Designing a nanobody against 5-carboxymethyl-2-hydroxymuconate delta isomerase

The target was 5-carboxymethyl-2-hydroxymuconate delta isomerase from Streptomycetaceae: MPHITVDYSPQLADAFDRPGFVRELHPLVREWVASRGVCKTFFRPAAETWVDASDGQLVAFVHIAIGLLPGRPEGLKARLSEEVLRLLDKHLRPVLGREVVRSAEVRDLTASYRLRTGW

The starting nanobody, numbered sequentially rather than by an antibody scheme, was: EVQLVESGGGVVQPGRSLRLSCAASGFTIRDYYMHWVRQAPGKGLEWIGNIYPSGRTNYNPSLKSLVTISRDDSTNTLYLQMNSLRAEDTAIYYCARGKPGSDSPLPEYFDYWGKGTLVTVSS

Every structure here, and every gain, loss or tie, was estimated by computation rather than measured.

The first mutant combined L106F and P107I in the binder's CDR3 loop, and it underperformed the starting design in silico by a wide margin. Leu106 had rested against the target's Arg36, and Pro107 against its Ala34. With an aromatic ring and a branched side chain in their places, the nanobody could not be positioned reliably, and neither replacement could be blamed alone. The starting design remained the current lead.

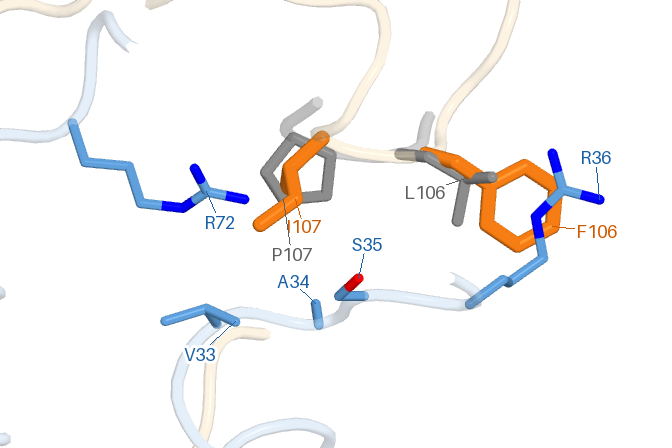
L106F and P107I near target residues Val33 to Arg36 and Arg72, with old side chains in gray, new ones in orange and the target's in blue. The close-ups each come from a single predicted structure, whose polar contacts are dashed; the text counts only contacts that most of the models share.

F110L, further along CDR3, brought a large predicted loss. Phe110 had only grazed the target's Pro70, yet the leucine version had no dependable binding mode. So faint a contact did not explain the result, although the ring may have helped support the nanobody's own loop.

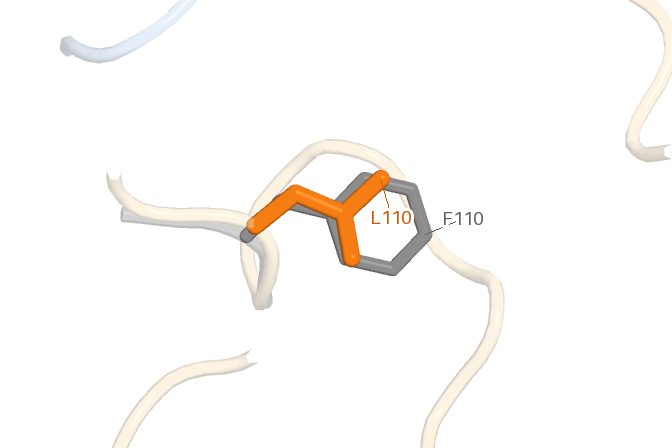
F110L, with no target residue near enough to draw.

F110M was predicted to destabilize the complex severely. The light touch of Phe110 on the target's Pro70 gave way to an uncertain placement of the whole binder. Neither branched leucine nor flexible methionine had stood in for phenylalanine, which suggested that hydrophobicity alone was not enough here.

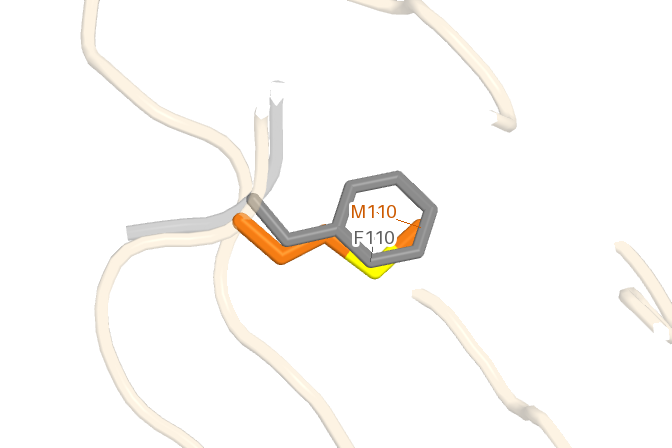
F110M, with no target residue within drawing range.

Pairing L106D with E108D in CDR3 produced a predicted gain. Glu108 had merely skimmed the target's Ala34, Ser35, Arg36, Leu69 and Arg72. Asp108, one methylene shorter, hydrogen-bonded to Ser35, packed against Ser35 and Leu69, and formed a salt bridge with Arg72. Asp106 only brushed Ala34 and Arg36, giving up leucine's closer packing on the arginine, while the binder's framework residue Leu45 gained contact with Ala34. A better-placed carboxylate at 108 was the likely explanation, though this mutant did not separate the two replacements. Both were carried forward in the new lead.

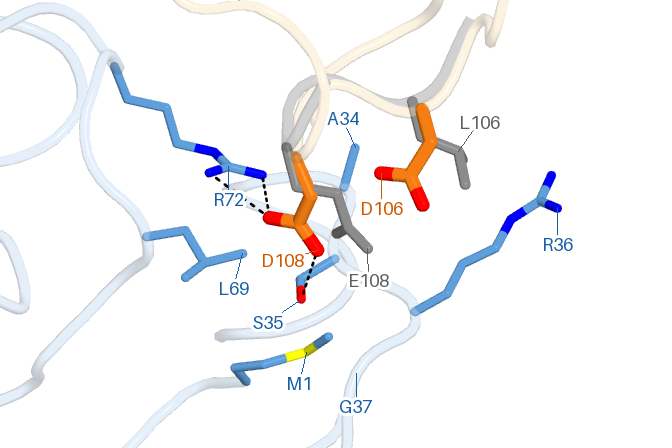
L106D and E108D among target residues including Ala34, Ser35, Arg36, Leu69 and Arg72.

A mutant carrying P107I and D108E greatly underperformed the current lead in silico. Pro107 had lain against the target's Ala34, and Asp108 had engaged Ser35, Leu69 and Arg72, but the new complex was too uncertain for its contacts to be read. Removing proline's backbone constraint, lengthening the acid, or both could have been responsible.

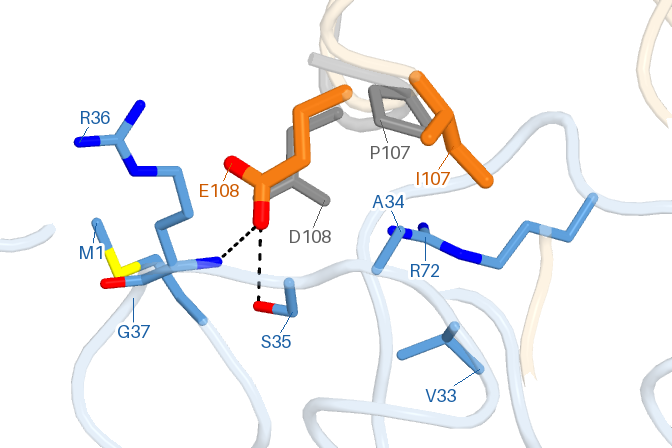
P107I and D108E beside the target's Met1, Val33 to Gly37, and Arg72.

With D106R, the result was a large predicted loss. Where aspartate had lightly touched the target's Ala34 and Arg36, the new arginine packed against Arg36, bringing two positive charges close together. Their repulsion probably outweighed any benefit from closer packing, and Asp106 stayed.

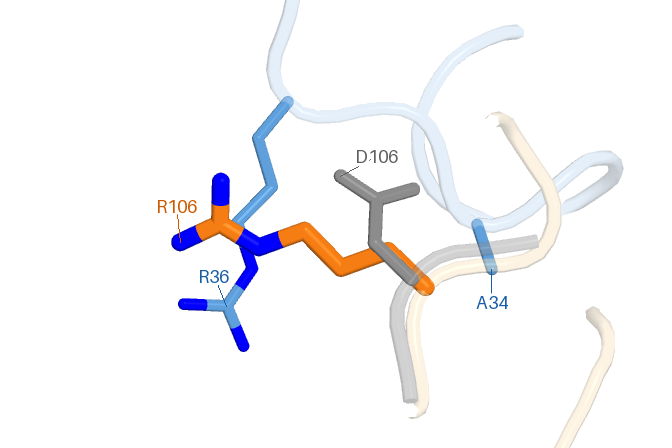
D106R next to the target's Ala34 and Arg36.

T28A, in CDR1, left the predicted stability about where it was. Neither threonine nor alanine made lasting contact with the target, so trimming this side chain took nothing obvious from the interface. The replacement was not kept.

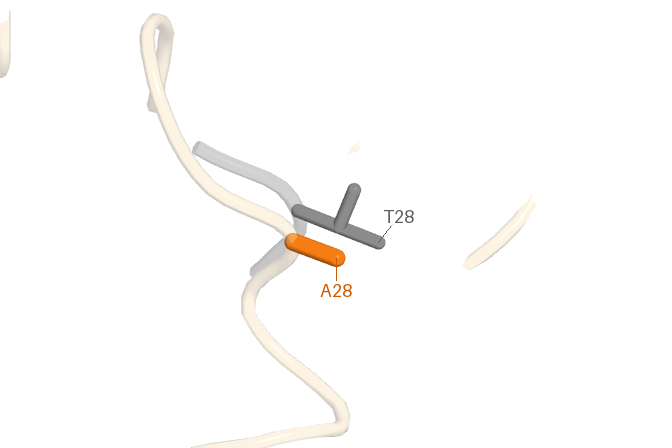
T28A, with no target residue close enough to appear.

D108S was predicted to destabilize the complex strongly. Serine can form hydrogen bonds, but it is shorter than aspartate and has no charge with which to maintain the salt bridge to the target's Arg72. No trustworthy arrangement of the two proteins emerged, suggesting that a small polar group was not enough beside the target's Ser35 and Leu69.

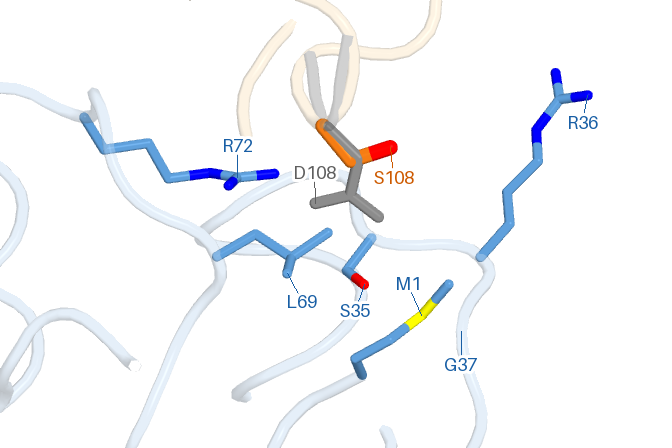
D108S laid onto the earlier design's pose, with target residues including Ser35, Leu69 and Arg72.

Together, the CDR3 replacements K99Q and D108E gave a large predicted loss. Lys99 had no persistent partner on the target, whereas Asp108 had held Ser35, Leu69 and Arg72. The mutant's position on the target was left unresolved. The earlier contacts made the longer acid the stronger suspect, but an indirect effect of Gln99 on the loop could not be excluded.

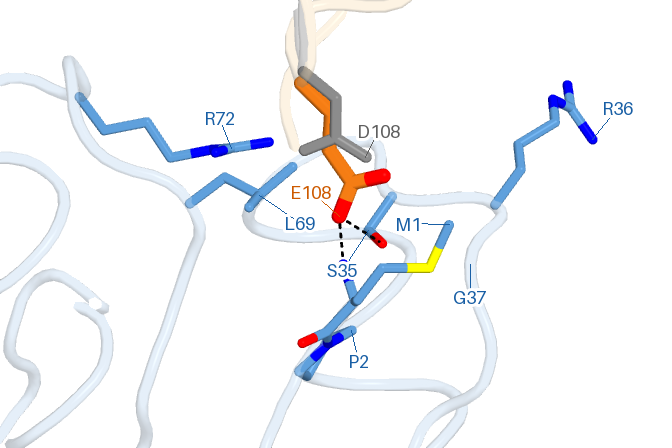
D108E surrounded by target residues including Ser35, Arg36, Leu69 and Arg72.

The P107W mutant underperformed heavily in silico. Proline's compact ring had sat against the target's Ala34, and with tryptophan there was no convincing fit. The broad, rigid indole may have been too bulky for that spot, or may have pushed CDR3 out of shape.

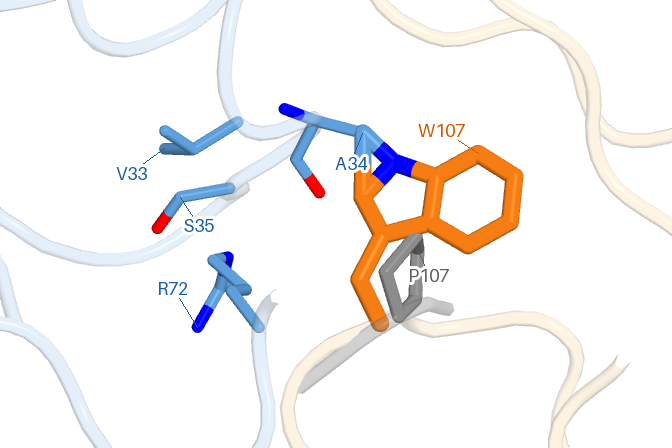
P107W near the target's Val33, Ala34, Ser35 and Arg72.

D106Y performed about as well as the current lead in silico. Tyrosine lay against the target's Arg36, which aspartate had only brushed. Aromatic rings often pair well with arginine, but the extra contact brought no net advantage. The tie suggested that a negative charge was not essential at 106, though the lead retained its aspartate.

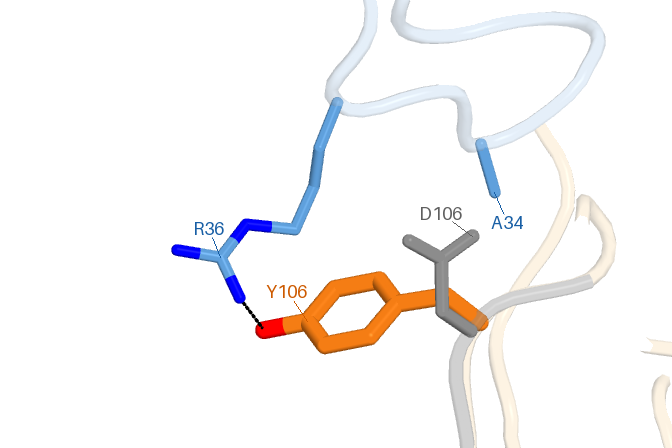
D106Y alongside the target's Ala34 and Arg36.

P107M was predicted to stabilize the complex. Methionine packed against the target's Ala34 just as proline had, so the contact itself did not explain the gain. A slender, flexible hydrophobic chain may have followed this surface better than either proline or bulky tryptophan. Met107 joined Asp106 and Asp108 in the current lead.

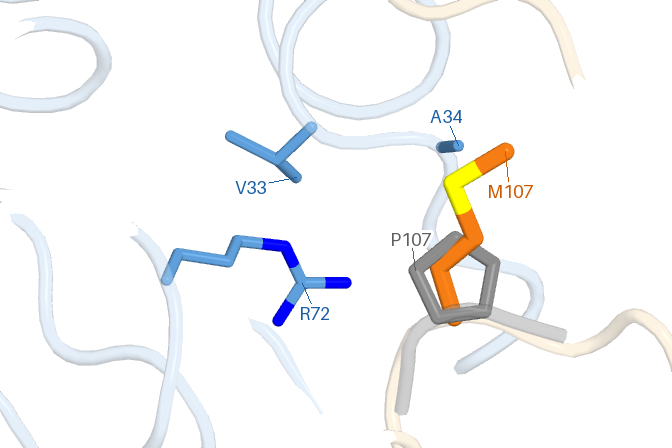
P107M with the target's Val33, Ala34 and Arg72.

Made on its own, D108E caused a large predicted loss. In the current lead, Asp108 hydrogen-bonded to the backbone of the target's Arg36, in addition to its contacts with Ser35, Leu69 and Arg72. Glutamate preserved the interactions with Ser35, Arg36 and Leu69 and even added a hydrogen bond to the backbone of the target's Met1. However, the salt bridge to Arg72 disappeared, as did a backbone hydrogen bond between the binder's Leu45 and the target's Trp32. Since the charge was unchanged, the extra methylene apparently misplaced the carboxylate and disturbed the way the framework sat.

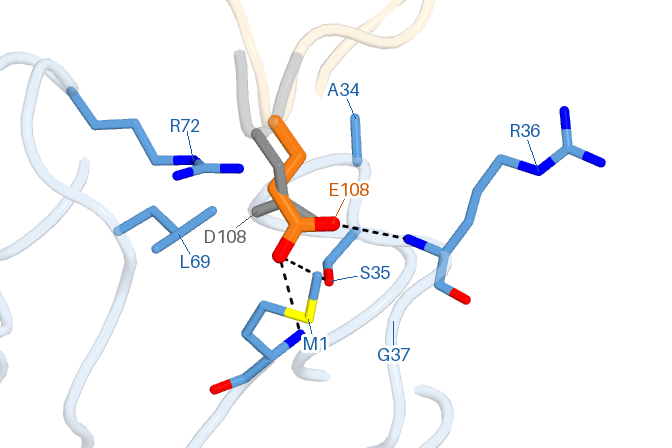
D108E amid the target's Met1, Ala34 to Gly37, Leu69 and Arg72.

The D106E mutant underperformed the current lead in silico. Glutamate packed against the target's Arg36 and formed a salt bridge with it, where aspartate had made only glancing contact with Ala34 and Arg36. These favorable-looking contacts did not account for the loss. One possibility was that ordering the longer side chain and stripping away its water cost more than the ion pair returned.

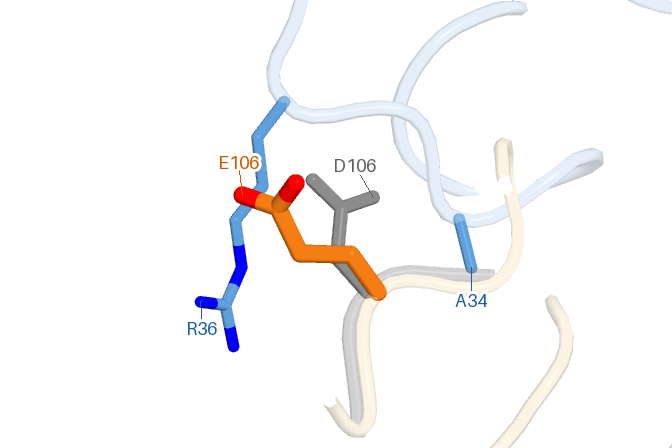
D106E beside the target's Ala34 and Arg36.

D108Q was predicted to destabilize the complex greatly. Aspartate's hydrogen bonds to the target's Ser35 and Arg36, its packing against Leu69 and its salt bridge to Arg72 gave way to a model with no settled binding geometry. Glutamine is both longer and neutral, so it plausibly combined the drawbacks of glutamate and serine.

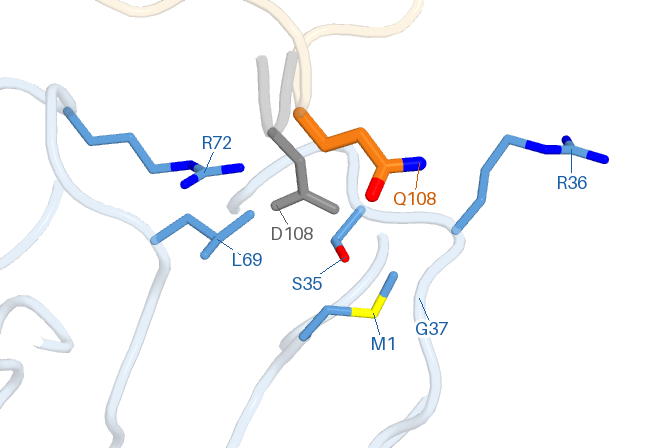
D108Q with the target's Met1, Ser35 to Gly37, Leu69 and Arg72.

D111T, near the end of CDR3, outperformed the current lead in silico and was kept. Asp111 had grazed the target's Gly71, and threonine lightly touched both Pro70 and Gly71. That small difference hardly explained the gain. A neutral, branched side chain may have suited these uncharged residues better, or helped shape the binder's loop.

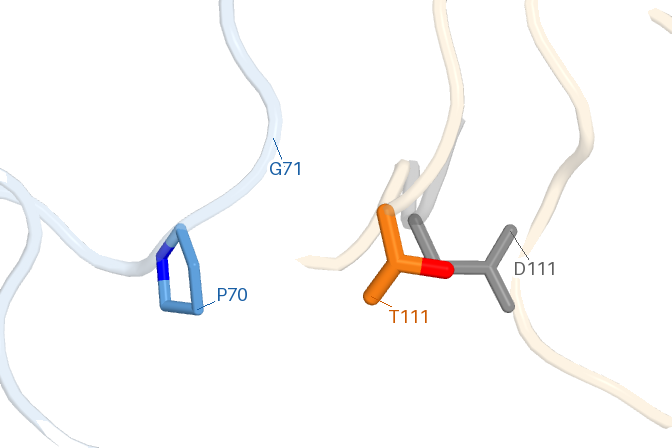
D111T near the target's Pro70 and Gly71.

The best design overall carried L106D, P107M, E108D and D111T, and it far outperformed the starting nanobody in silico, with a confidently modelled interface. Its sequence was: EVQLVESGGGVVQPGRSLRLSCAASGFTIRDYYMHWVRQAPGKGLEWIGNIYPSGRTNYNPSLKSLVTISRDDSTNTLYLQMNSLRAEDTAIYYCARGKPGSDSPDMDYFTYWGKGTLVTVSS

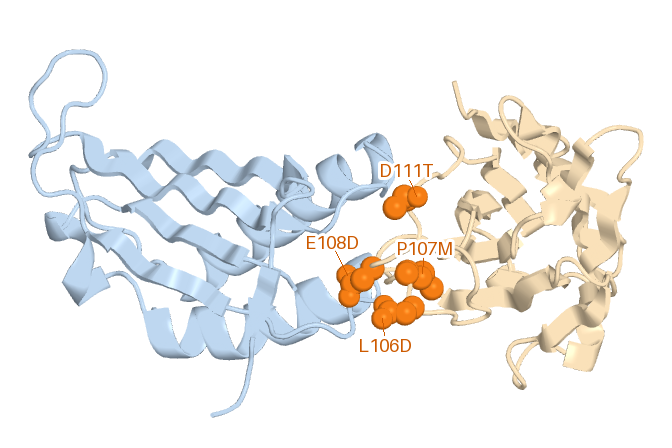
The whole final complex, with the target in pale blue, the binder in pale orange and the side chains that differ from the start as orange spheres.

Against this target, the predictions favored a binder that used its framework as well as CDR3. The binder's Gln39 and Tyr94 both hydrogen-bonded to the target's Arg79 while packing against Trp32 and Pro73, respectively. Its Leu45 made backbone hydrogen bonds with the target's Glu31 and Trp32 and nestled against Val33 and Leu76, and its Trp113 covered the target's Gly71 to Pro73. These framework positions were never varied, so the case for keeping them rested on their contacts alone, as it did for CDR3's Tyr109, which ended up against the target's Leu69.

The clearest predicted preference was for aspartate at binder position 108, a short acid able to link the target's Ser35 to Gly37 stretch with Arg72. Position 107 did best with flexible, hydrophobic methionine against Ala34, position 110 with its original phenylalanine, and position 111 with threonine rather than aspartate. Position 106, facing the target's Arg36, accepted aspartate or tyrosine. The predictions disfavored a longer or neutral side chain at 108, tryptophan at 107, leucine or methionine at 110, and glutamate or especially arginine at 106.